# Substitutions in a nanobody designed against GreA

The target is transcription elongation factor GreA from Bacillota.

Target sequence, possibly a single domain of the protein: MTQKLTQEGYDKLAEELEYLKTEGRKEAAENIKEARSHGDLSENSEYDEAMNDQGRLEARIAEIENILKNSEIISEGEVGIHIGSVVVLLDVDEDEEEEYVILGENESAPDRSYISAESPVGKQLIGKGVGDEVSVEAPGGLVNFKVTKIVK

Starting nanobody, numbered sequentially and not by an antibody scheme: QVKLEESGGGSVQTGGSLRLTCAASGRTFDSGNMGWFRQAPGKEREFVSGINWSGGGTGYADSVKGRFTISRDNAKNTVDLQMNSLKPEDTAIYYCAAWGPDAFTTLVRLVKYWGQGTQVTVSS

Predicted complex (target, then binder):
């Protein structure tokens, strides 16, 4: 499956991949070695945790390799709103703007305004670009938003 | 449903302090984000402060930063707003607000539950 990435997004993943394959693997190996040095490997110990961490590391490496192999570079203007996006929405009826983070299921942002992608508003925003408008029913009535900026 | 009841409002002179309390109750109260809005005579309801479910993340309108402190006690299901250095401009009906898990915003129409409001009057 082809995943669409900006050049910046591709470069960040490639940089993460290089780190994981070098320093990440080194750290994982060192953590396993240190856990073994405590002499007891038979229980839910530091050893089991270190092995689980290595597994997650290798899974992340494989995931990034697959993403980069199957990616298509697109301009930032072609990236629609997605989970993780930071967007500026104009409340057309009140003529007020606010910056929001779009979050996934069971996520929250303790220090900023957010909209869940699973909410009625969030579902309408996924895939939208700058200049797009959405009208959604909210607890307090109909809300008309215009996407004025996608920060990231 | 979640029910919100405000208390602690009243009249004070400029420079005074008040502490508002919002008690949340209901059959299925979700530990969600809560906060305060206010509405002055002839104006639209505006965001004052919010606090996330854990109590670690707080937000404040610029007009109240440094003067108001929001806190919560999840064992009592209450959210408090300590208002210090009150000004006549703070005169308003203060409403407790609860967002569900879907959003945490300054927009009135995205608030899921409202209290009945409590009057705060700050005289010169």
């Amino acid at each position: 499956m082809t995943q669409k990435l900006t050049q910046e997004g591709y470069d960040k993943l490639a940089e993460e991949l290089e780190y994981l394959k070098t320093e990440g693997r080194k750290e994982a190996a060192e953590n396993i070695k240190e856990a073994r040095s405590h002499g007891d490997l038979s229980e839910n110990s530091e050893y089991d945790e270190a092995m689980n961490d290595q597994g997650r590391l290798e899974a992340r490496i494989a995931e990034i390799e697959n993403i980069l192999k199957n990616s298509e570079i697109i301009s930032e203007g072609e990236v629609g709103i997605h989970i993780g996006s930071v967007v500026v929405l104009l409340d057309v009826d009140e003529d007020e703007e606010e910056e929001y983070v779009i979050l996934g299921e069971n996520e929250s942002a303790p220090d900023r305004s957010y909209i869940s992608a699973e909410s009625p508003v969030g579902k309408q925003l996924i895939g939208k670009g700058v200049g797009d408008e959405v009208s959604v029913e909210a607890p307090g009535g109909l809300v008309n938003f215009k996407v004025t900026k996608i920060v990231k | 449903q979640v029910k919100l009841e405000e208390s602690g409002g009243g009249s004070v002179q400029t420079g005074g302090s008040l502490r508002l309390t919002c008690a949340a109750s209901g059959r299925t109260f979700d530990s969600g984000n809560m906060g305060w809005f206010r509405q002055a005579p002839g104006k639209e309801r505006e965001f004052v402060s919010g606090i996330n479910w854990s109590g670690g993340g707080t937000g404040y309108a610029d007009s109240v930063k440094g003067r108001f402190t929001i806190s919560r006690d999840n064992a009592k299901n209450t959210v408090d707003l300590q208002m210090n250095s009150l000004k006549p401009e703070d005169t308003a009906i203060y409403y407790c607000a609860a967002w569900g898990p879907d959003a945490f915003t300054t927009l009135v129409r995205l608030v899921k539950y409202w209290g009945q409001g409590t009057q705060v009057t700050v005289s010169s």

All structures and outcomes here are computed rather than measured, so read every effect on binding as a prediction.

## Round 1: T105H, R109L, V111W

The CDR3 substitutions T105H, R109L and V111W together rank worse than the starting design. They add two ring-shaped side chains and remove a positive charge from the loop. Neither design is placed reliably on GreA, so contacts cannot explain the difference. The starting design remains the running best.

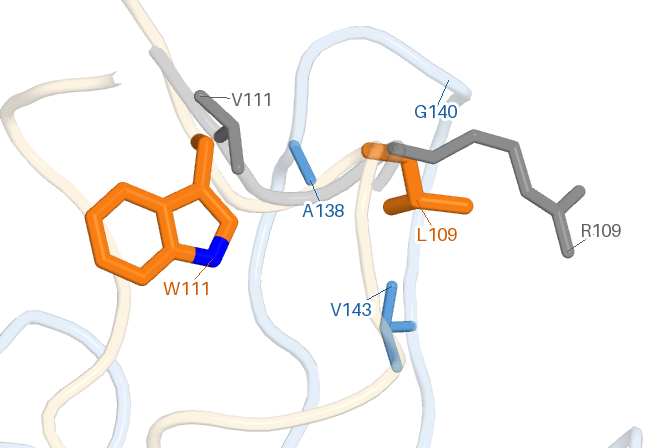
R109L and V111W near target Ala138, Gly140 and Val143, with the old binder laid onto the new pose, old side chains in gray, new ones in orange and target residues in blue. Here and below, any dashes link polar atoms that lie close in one sampled model; only those that persist from model to model count as bonds in the text.

## Round 2: L110E

L110E comes out behind in the prediction. It turns a hydrophobic CDR3 side chain into an acidic one, and the binder still has no settled position on the target from which to read a cause. The running best keeps Leu110.

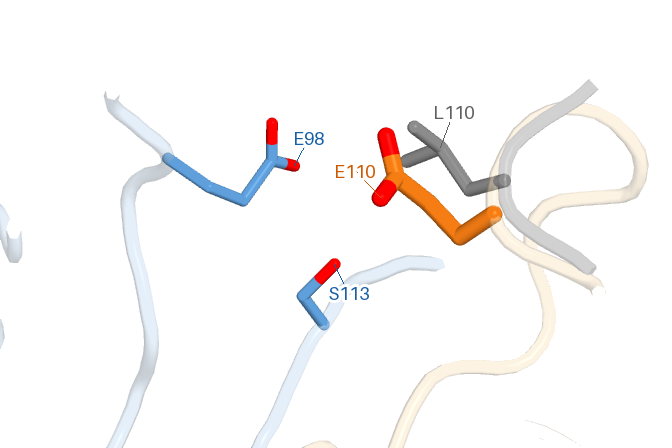
L110E near target Glu98 and Ser113, with the old binder laid onto the new pose.

## Round 3: G57L, D102G, F104S

The combination of G57L, D102G and F104S is inferior by the score. CDR2 gains a hydrophobic side chain, while CDR3 loses an acid and an aromatic ring. The binding geometry stays uncertain, the three effects cannot be separated, and none of the substitutions is kept.

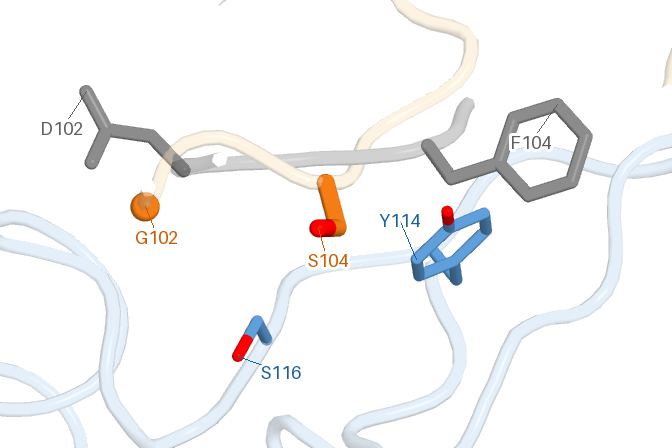
F104S and D102G near target Tyr114 and Ser116, with the old binder laid onto the new pose.

## Round 4: G57S

G57S ranks about level with the running best. Adding a small hydroxyl side chain to CDR2 leaves the binder without a dependable placement, and the starting sequence carries on unchanged.

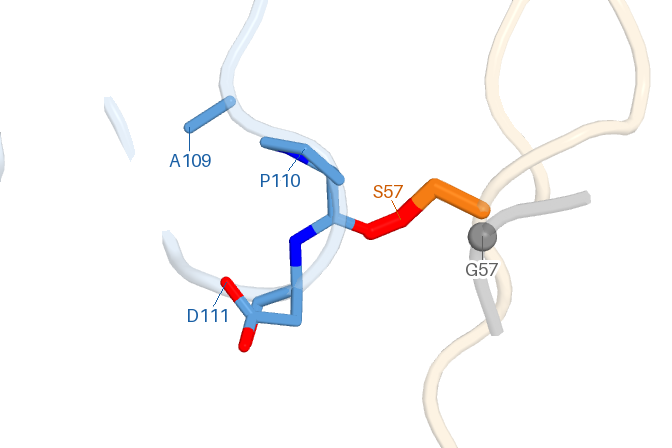
G57S with target Ala109, Pro110 and Asp111.

## Round 5: A103M

A103M ranks far better and becomes the running best. The nanobody now takes up a defined position, with its Met103 in CDR3 resting against Ile115 on a target strand. Methionine is longer and more flexible than alanine, and it probably anchors the loop by reaching a hydrophobic surface that a methyl group cannot.

In this arrangement the binder's neighboring Asp102 and Phe104 form main-chain hydrogen bonds with the main chain of target Ser116 and Tyr114, respectively. CDR3 thus pairs with the target strand on both sides of the new contact.

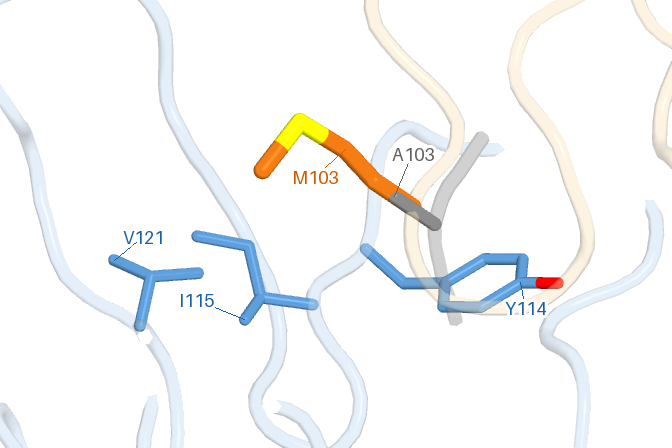
A103M with target Tyr114, Ile115 and Val121.

## Round 6: D102N

With D102N, the design comes out behind the running best. The backbone hydrogen bond to target Ser116 survives, but where binder Asp102 lies against target Ser119, Asn102 leans on Ser116 instead. The two side chains are nearly the same size, so the cost may come from the lost Ser119 contact or from the change of acid to amide. The running best retains Asp102.

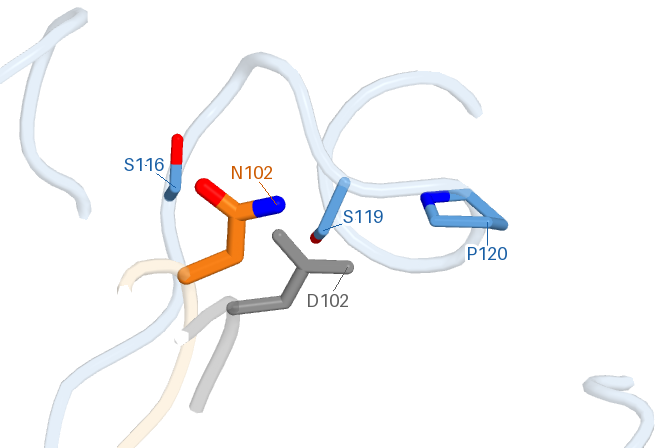
D102N with target Ser116, Ser119 and Pro120.

## Round 7: T105L

T105L is far inferior by the score and is dropped. Binder Thr105 hydrogen-bonds to target Glu98 and Tyr100 and sits against that tyrosine. With leucine in its place, the model no longer finds a reliable complex. Leucine is both larger than threonine and unable to make those bonds, so this round alone cannot distinguish crowding from the loss of the hydroxyl.

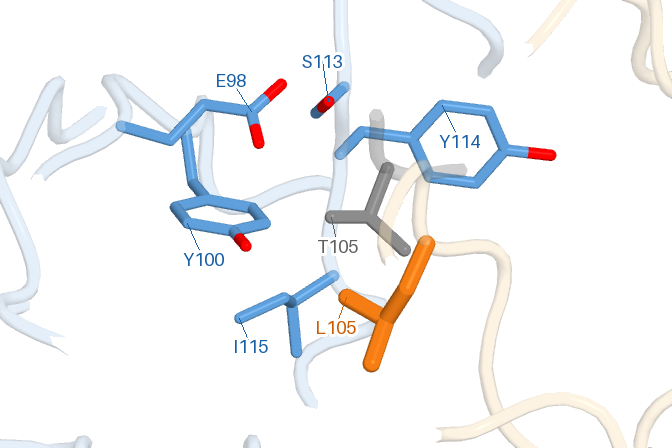
T105L with target Glu98, Tyr100, Ser113, Tyr114 and Ile115.

## Round 8: V111W

On its own, V111W ranks far worse. Binder Val111 only grazes target Pro139, yet tryptophan here costs the nanobody its defined placement. So faint a contact does not explain so large a loss, although the bulky indole might disturb the shape of CDR3. Valine stays.

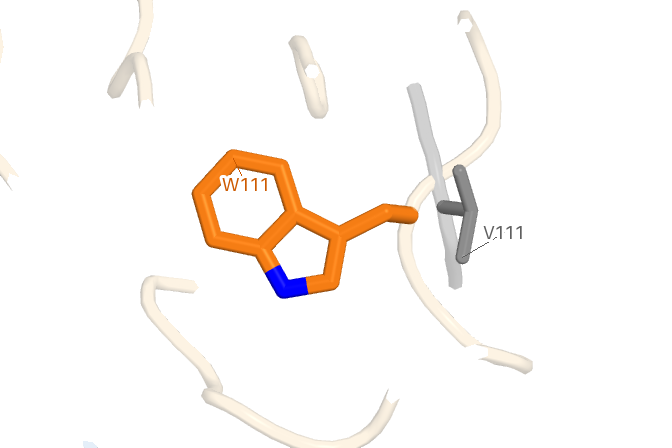
V111W, with no target residue near enough to be drawn.

## Round 9: D102E

D102E comes out roughly even in the prediction. Like aspartate, glutamate keeps the backbone hydrogen bond to target Ser116 and the contact with target Ser119. The position seems to accommodate an extra methylene without benefiting from it, and the running best stays as it is.

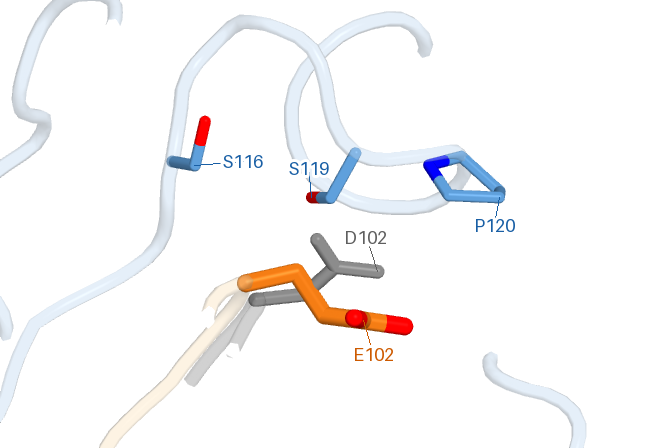
D102E with target Ser116, Ser119 and Pro120.

## Round 10: F104D, T105I, L110H

Together, F104D, T105I and L110H fall far behind in the prediction and are discarded. In the running best, Phe104 lies against target Arg112 and Tyr114, Thr105 bonds to target Glu98 and Tyr100, and Leu110 covers target Val136, Val143 and Phe145. The variant has no trustworthy position on GreA.

Each substitution is a plausible cause. Aspartate removes an aromatic surface, isoleucine adds bulk where leucine has already fared badly, and histidine brings polarity to a hydrophobic patch. Their separate shares are unknown.

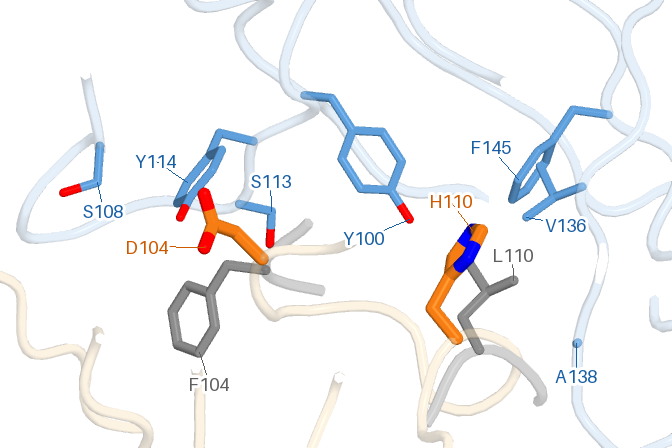
L110H and F104D with target Tyr100, Ser108, Ser113, Tyr114, Val136, Ala138 and Phe145, the variant laid onto the earlier design's pose.

## Round 11: N33Y, L110F

The pair N33Y and L110F is far superior by the score, and both enter the running best. In CDR1, Asn33 hydrogen-bonds to target Tyr114. Its replacement, Tyr33, rests against that residue and bonds to the backbone of target Pro110, offering a ring surface as well as a polar group.

In CDR3, Phe110 keeps leucine's contacts with target Val143 and Phe145, and exchanges target Val136 for Val121 and Ala138. A broad nonpolar ring plausibly suits this hydrophobic patch.

Elsewhere, binder Asn52 gains a hydrogen bond to the backbone of target Ala109, and binder Leu107 meets target Asp91. Binder Arg109 leaves target Glu94 and forms a main-chain bond with target Gly140. Framework Glu44 is also no longer close to the like-charged target Glu96. Neither substitution is tested alone, so the credit belongs to the pair.

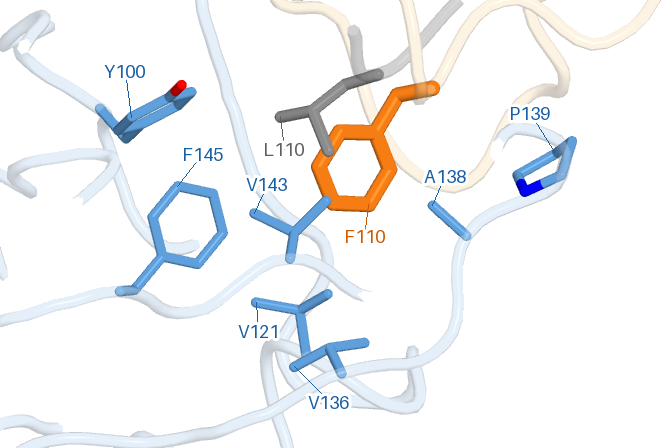
L110F with target Tyr100, Val121, Val136, Ala138, Pro139, Val143 and Phe145.

## Round 12: F104L, L107Y

F104L with L107Y ranks far worse, and neither is kept. Binder Leu104 still touches target Tyr114, but it lacks phenylalanine's main-chain bond to that residue and its contact with target Ser113. Binder Tyr107 adds a hydrogen bond to target Asp91 while giving up leucine's contact with target Phe145.

The changes spread across the interface. Binder Tyr33 and Asn52 lose their bonds to the target backbone at Pro110 and Ala109, binder Thr106 no longer rests on target Glu98, and framework Glu44 again approaches target Glu96. Binder Arg109 and Lys112 gain contacts with target Glu94 and Pro139, respectively. The pattern suggests a less favorable seating of the whole nanobody, which either substitution could cause.

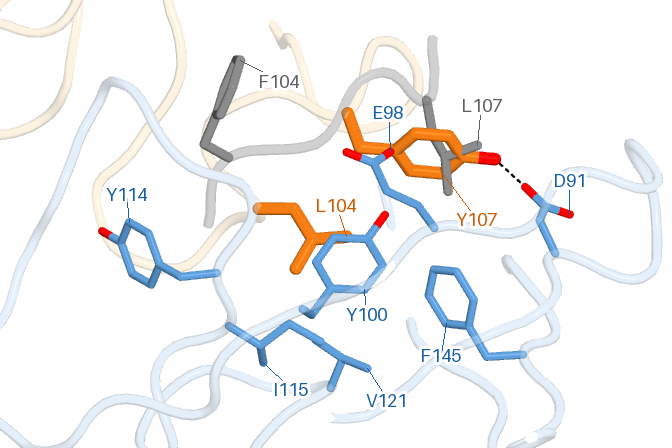
L107Y and F104L with target Asp91, Glu98, Tyr100, Tyr114, Ile115, Val121 and Phe145.

## Round 13: G100L

By the score, G100L is inferior to the running best. Binder Gly100 just brushes target Tyr114, and leucine makes no lasting contact with the target, although binder Lys112 picks up target Pro139. These contacts do not account for the decline. Glycine, which is retained, may permit a backbone shape that CDR3 needs.

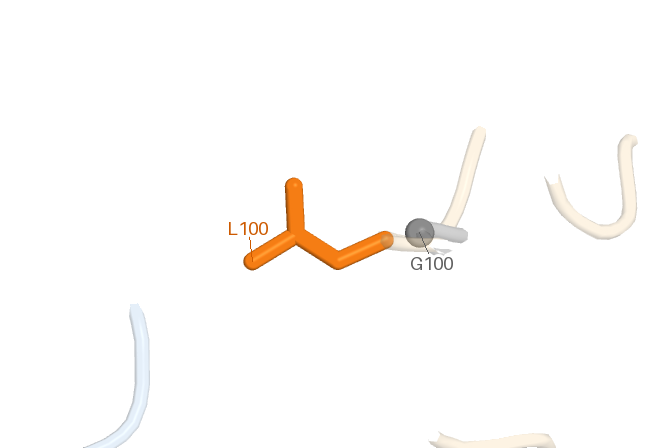
G100L, with no target residue within drawing range.

## Round 14: W53S, D102L, T105G

W53S, D102L and T105G come out ahead in the prediction, and all three are carried forward. Position 53 in CDR2 has no consistent target contact as either tryptophan or serine. Binder Leu102 preserves the backbone bond to target Ser116 and lies against both Ser116 and Ser119. A negative charge therefore appears dispensable here, which makes the lost Ser119 contact the likelier explanation for round 6.

Binder Gly105 gives up threonine's hydrogen bonds and only skims target Glu98, Tyr100 and Ser113. That the design tolerates this suggests that bulk, more than a missing hydroxyl, is leucine's problem in round 7.

The hydrophobic contacts also rearrange. Binder Met103 shifts from target Ile115 to Val121 and Pro139, and binder Phe110 trades target Val121 for Tyr100. Binder Asn52 loses its bond to target Ala109. The net gain cannot be assigned to any one substitution.

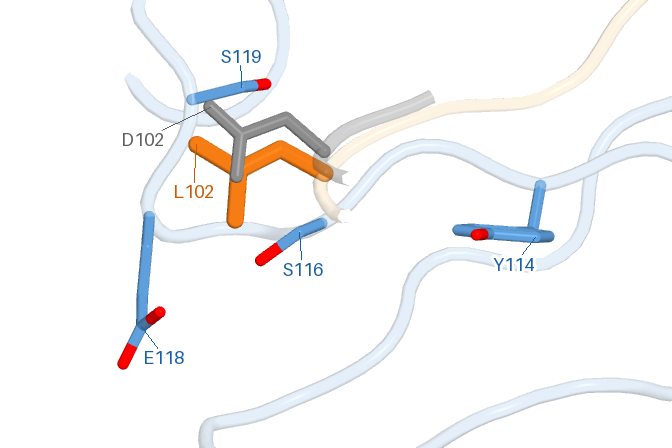
D102L with target Tyr114, Ser116, Glu118 and Ser119.

## Round 15: G55S

G55S ranks better and joins the running best. Gly55 in CDR2 makes no sustained target contact, whereas serine hydrogen-bonds to target Asp111, whose carboxylate is a natural partner for a hydroxyl. Binder Asn52 also gains bonds to the backbone of target Ala109 and Pro110, and binder Tyr33 gains one to the backbone of target Arg112. This network probably steadies CDR1 and CDR2 against the target loop, outweighing the loss of a salt bridge between binder Arg109 and target Asp91.

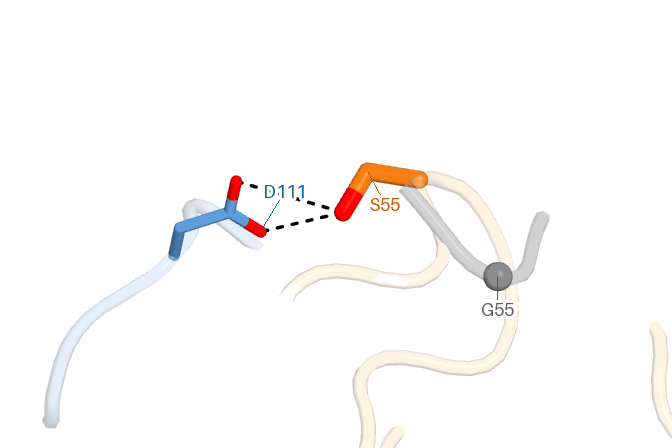
G55S with target Asp111.

## The resulting design

The best design overall comes from round 15 and ranks far better than the start, with a confidently predicted interface. It carries N33Y, W53S, G55S, D102L, A103M, T105G and L110F.

Final sequence: QVKLEESGGGSVQTGGSLRLTCAASGRTFDSGYMGWFRQAPGKEREFVSGINSSSGGTGYADSVKGRFTISRDNAKNTVDLQMNSLKPEDTAIYYCAAWGPLMFGTLVRFVKYWGQGTQVTVSS

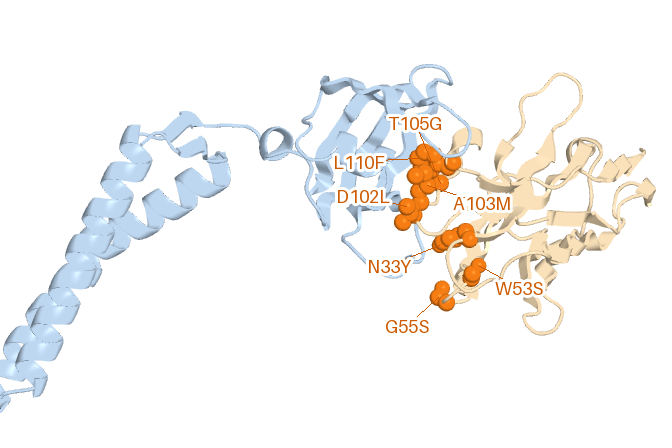
The whole final complex, with the target in pale blue, the binder in pale orange and the side chains that differ from the start as orange spheres.

## What GreA wants from a binder

The predictions favor a CDR3 that pairs its backbone with target Tyr114 and Ser116 while covering the adjacent hydrophobic surface, including target Ile115, Val121, Ala138, Pro139 and Phe145. A long nonpolar side chain at binder position 103 has the clearest support, since methionine alone brings a large gain. Binder Phe104, Leu107 and Phe110 extend the packing, though the evidence for them comes mostly from combined substitutions. Binder position 102 accepts acidic or nonpolar side chains that keep contact with target Ser119.

Around this core, the models favor hydrogen bonds from binder Tyr33, Asn52 and Ser55 to the target loop running from Ala109 to Arg112. Binder Thr106 adds bonds to target Glu98, and binder Arg109 to the backbone of target Gly140 and Leu142.

The predictions prefer small residues at three binder positions: glycine at 100, threonine or glycine at 105, and valine at 111. They argue against adding bulk there, even where the existing residue scarcely meets the target, and against asparagine at 102. They also disfavor every combination tried that removes the aromatic ring from binder position 104.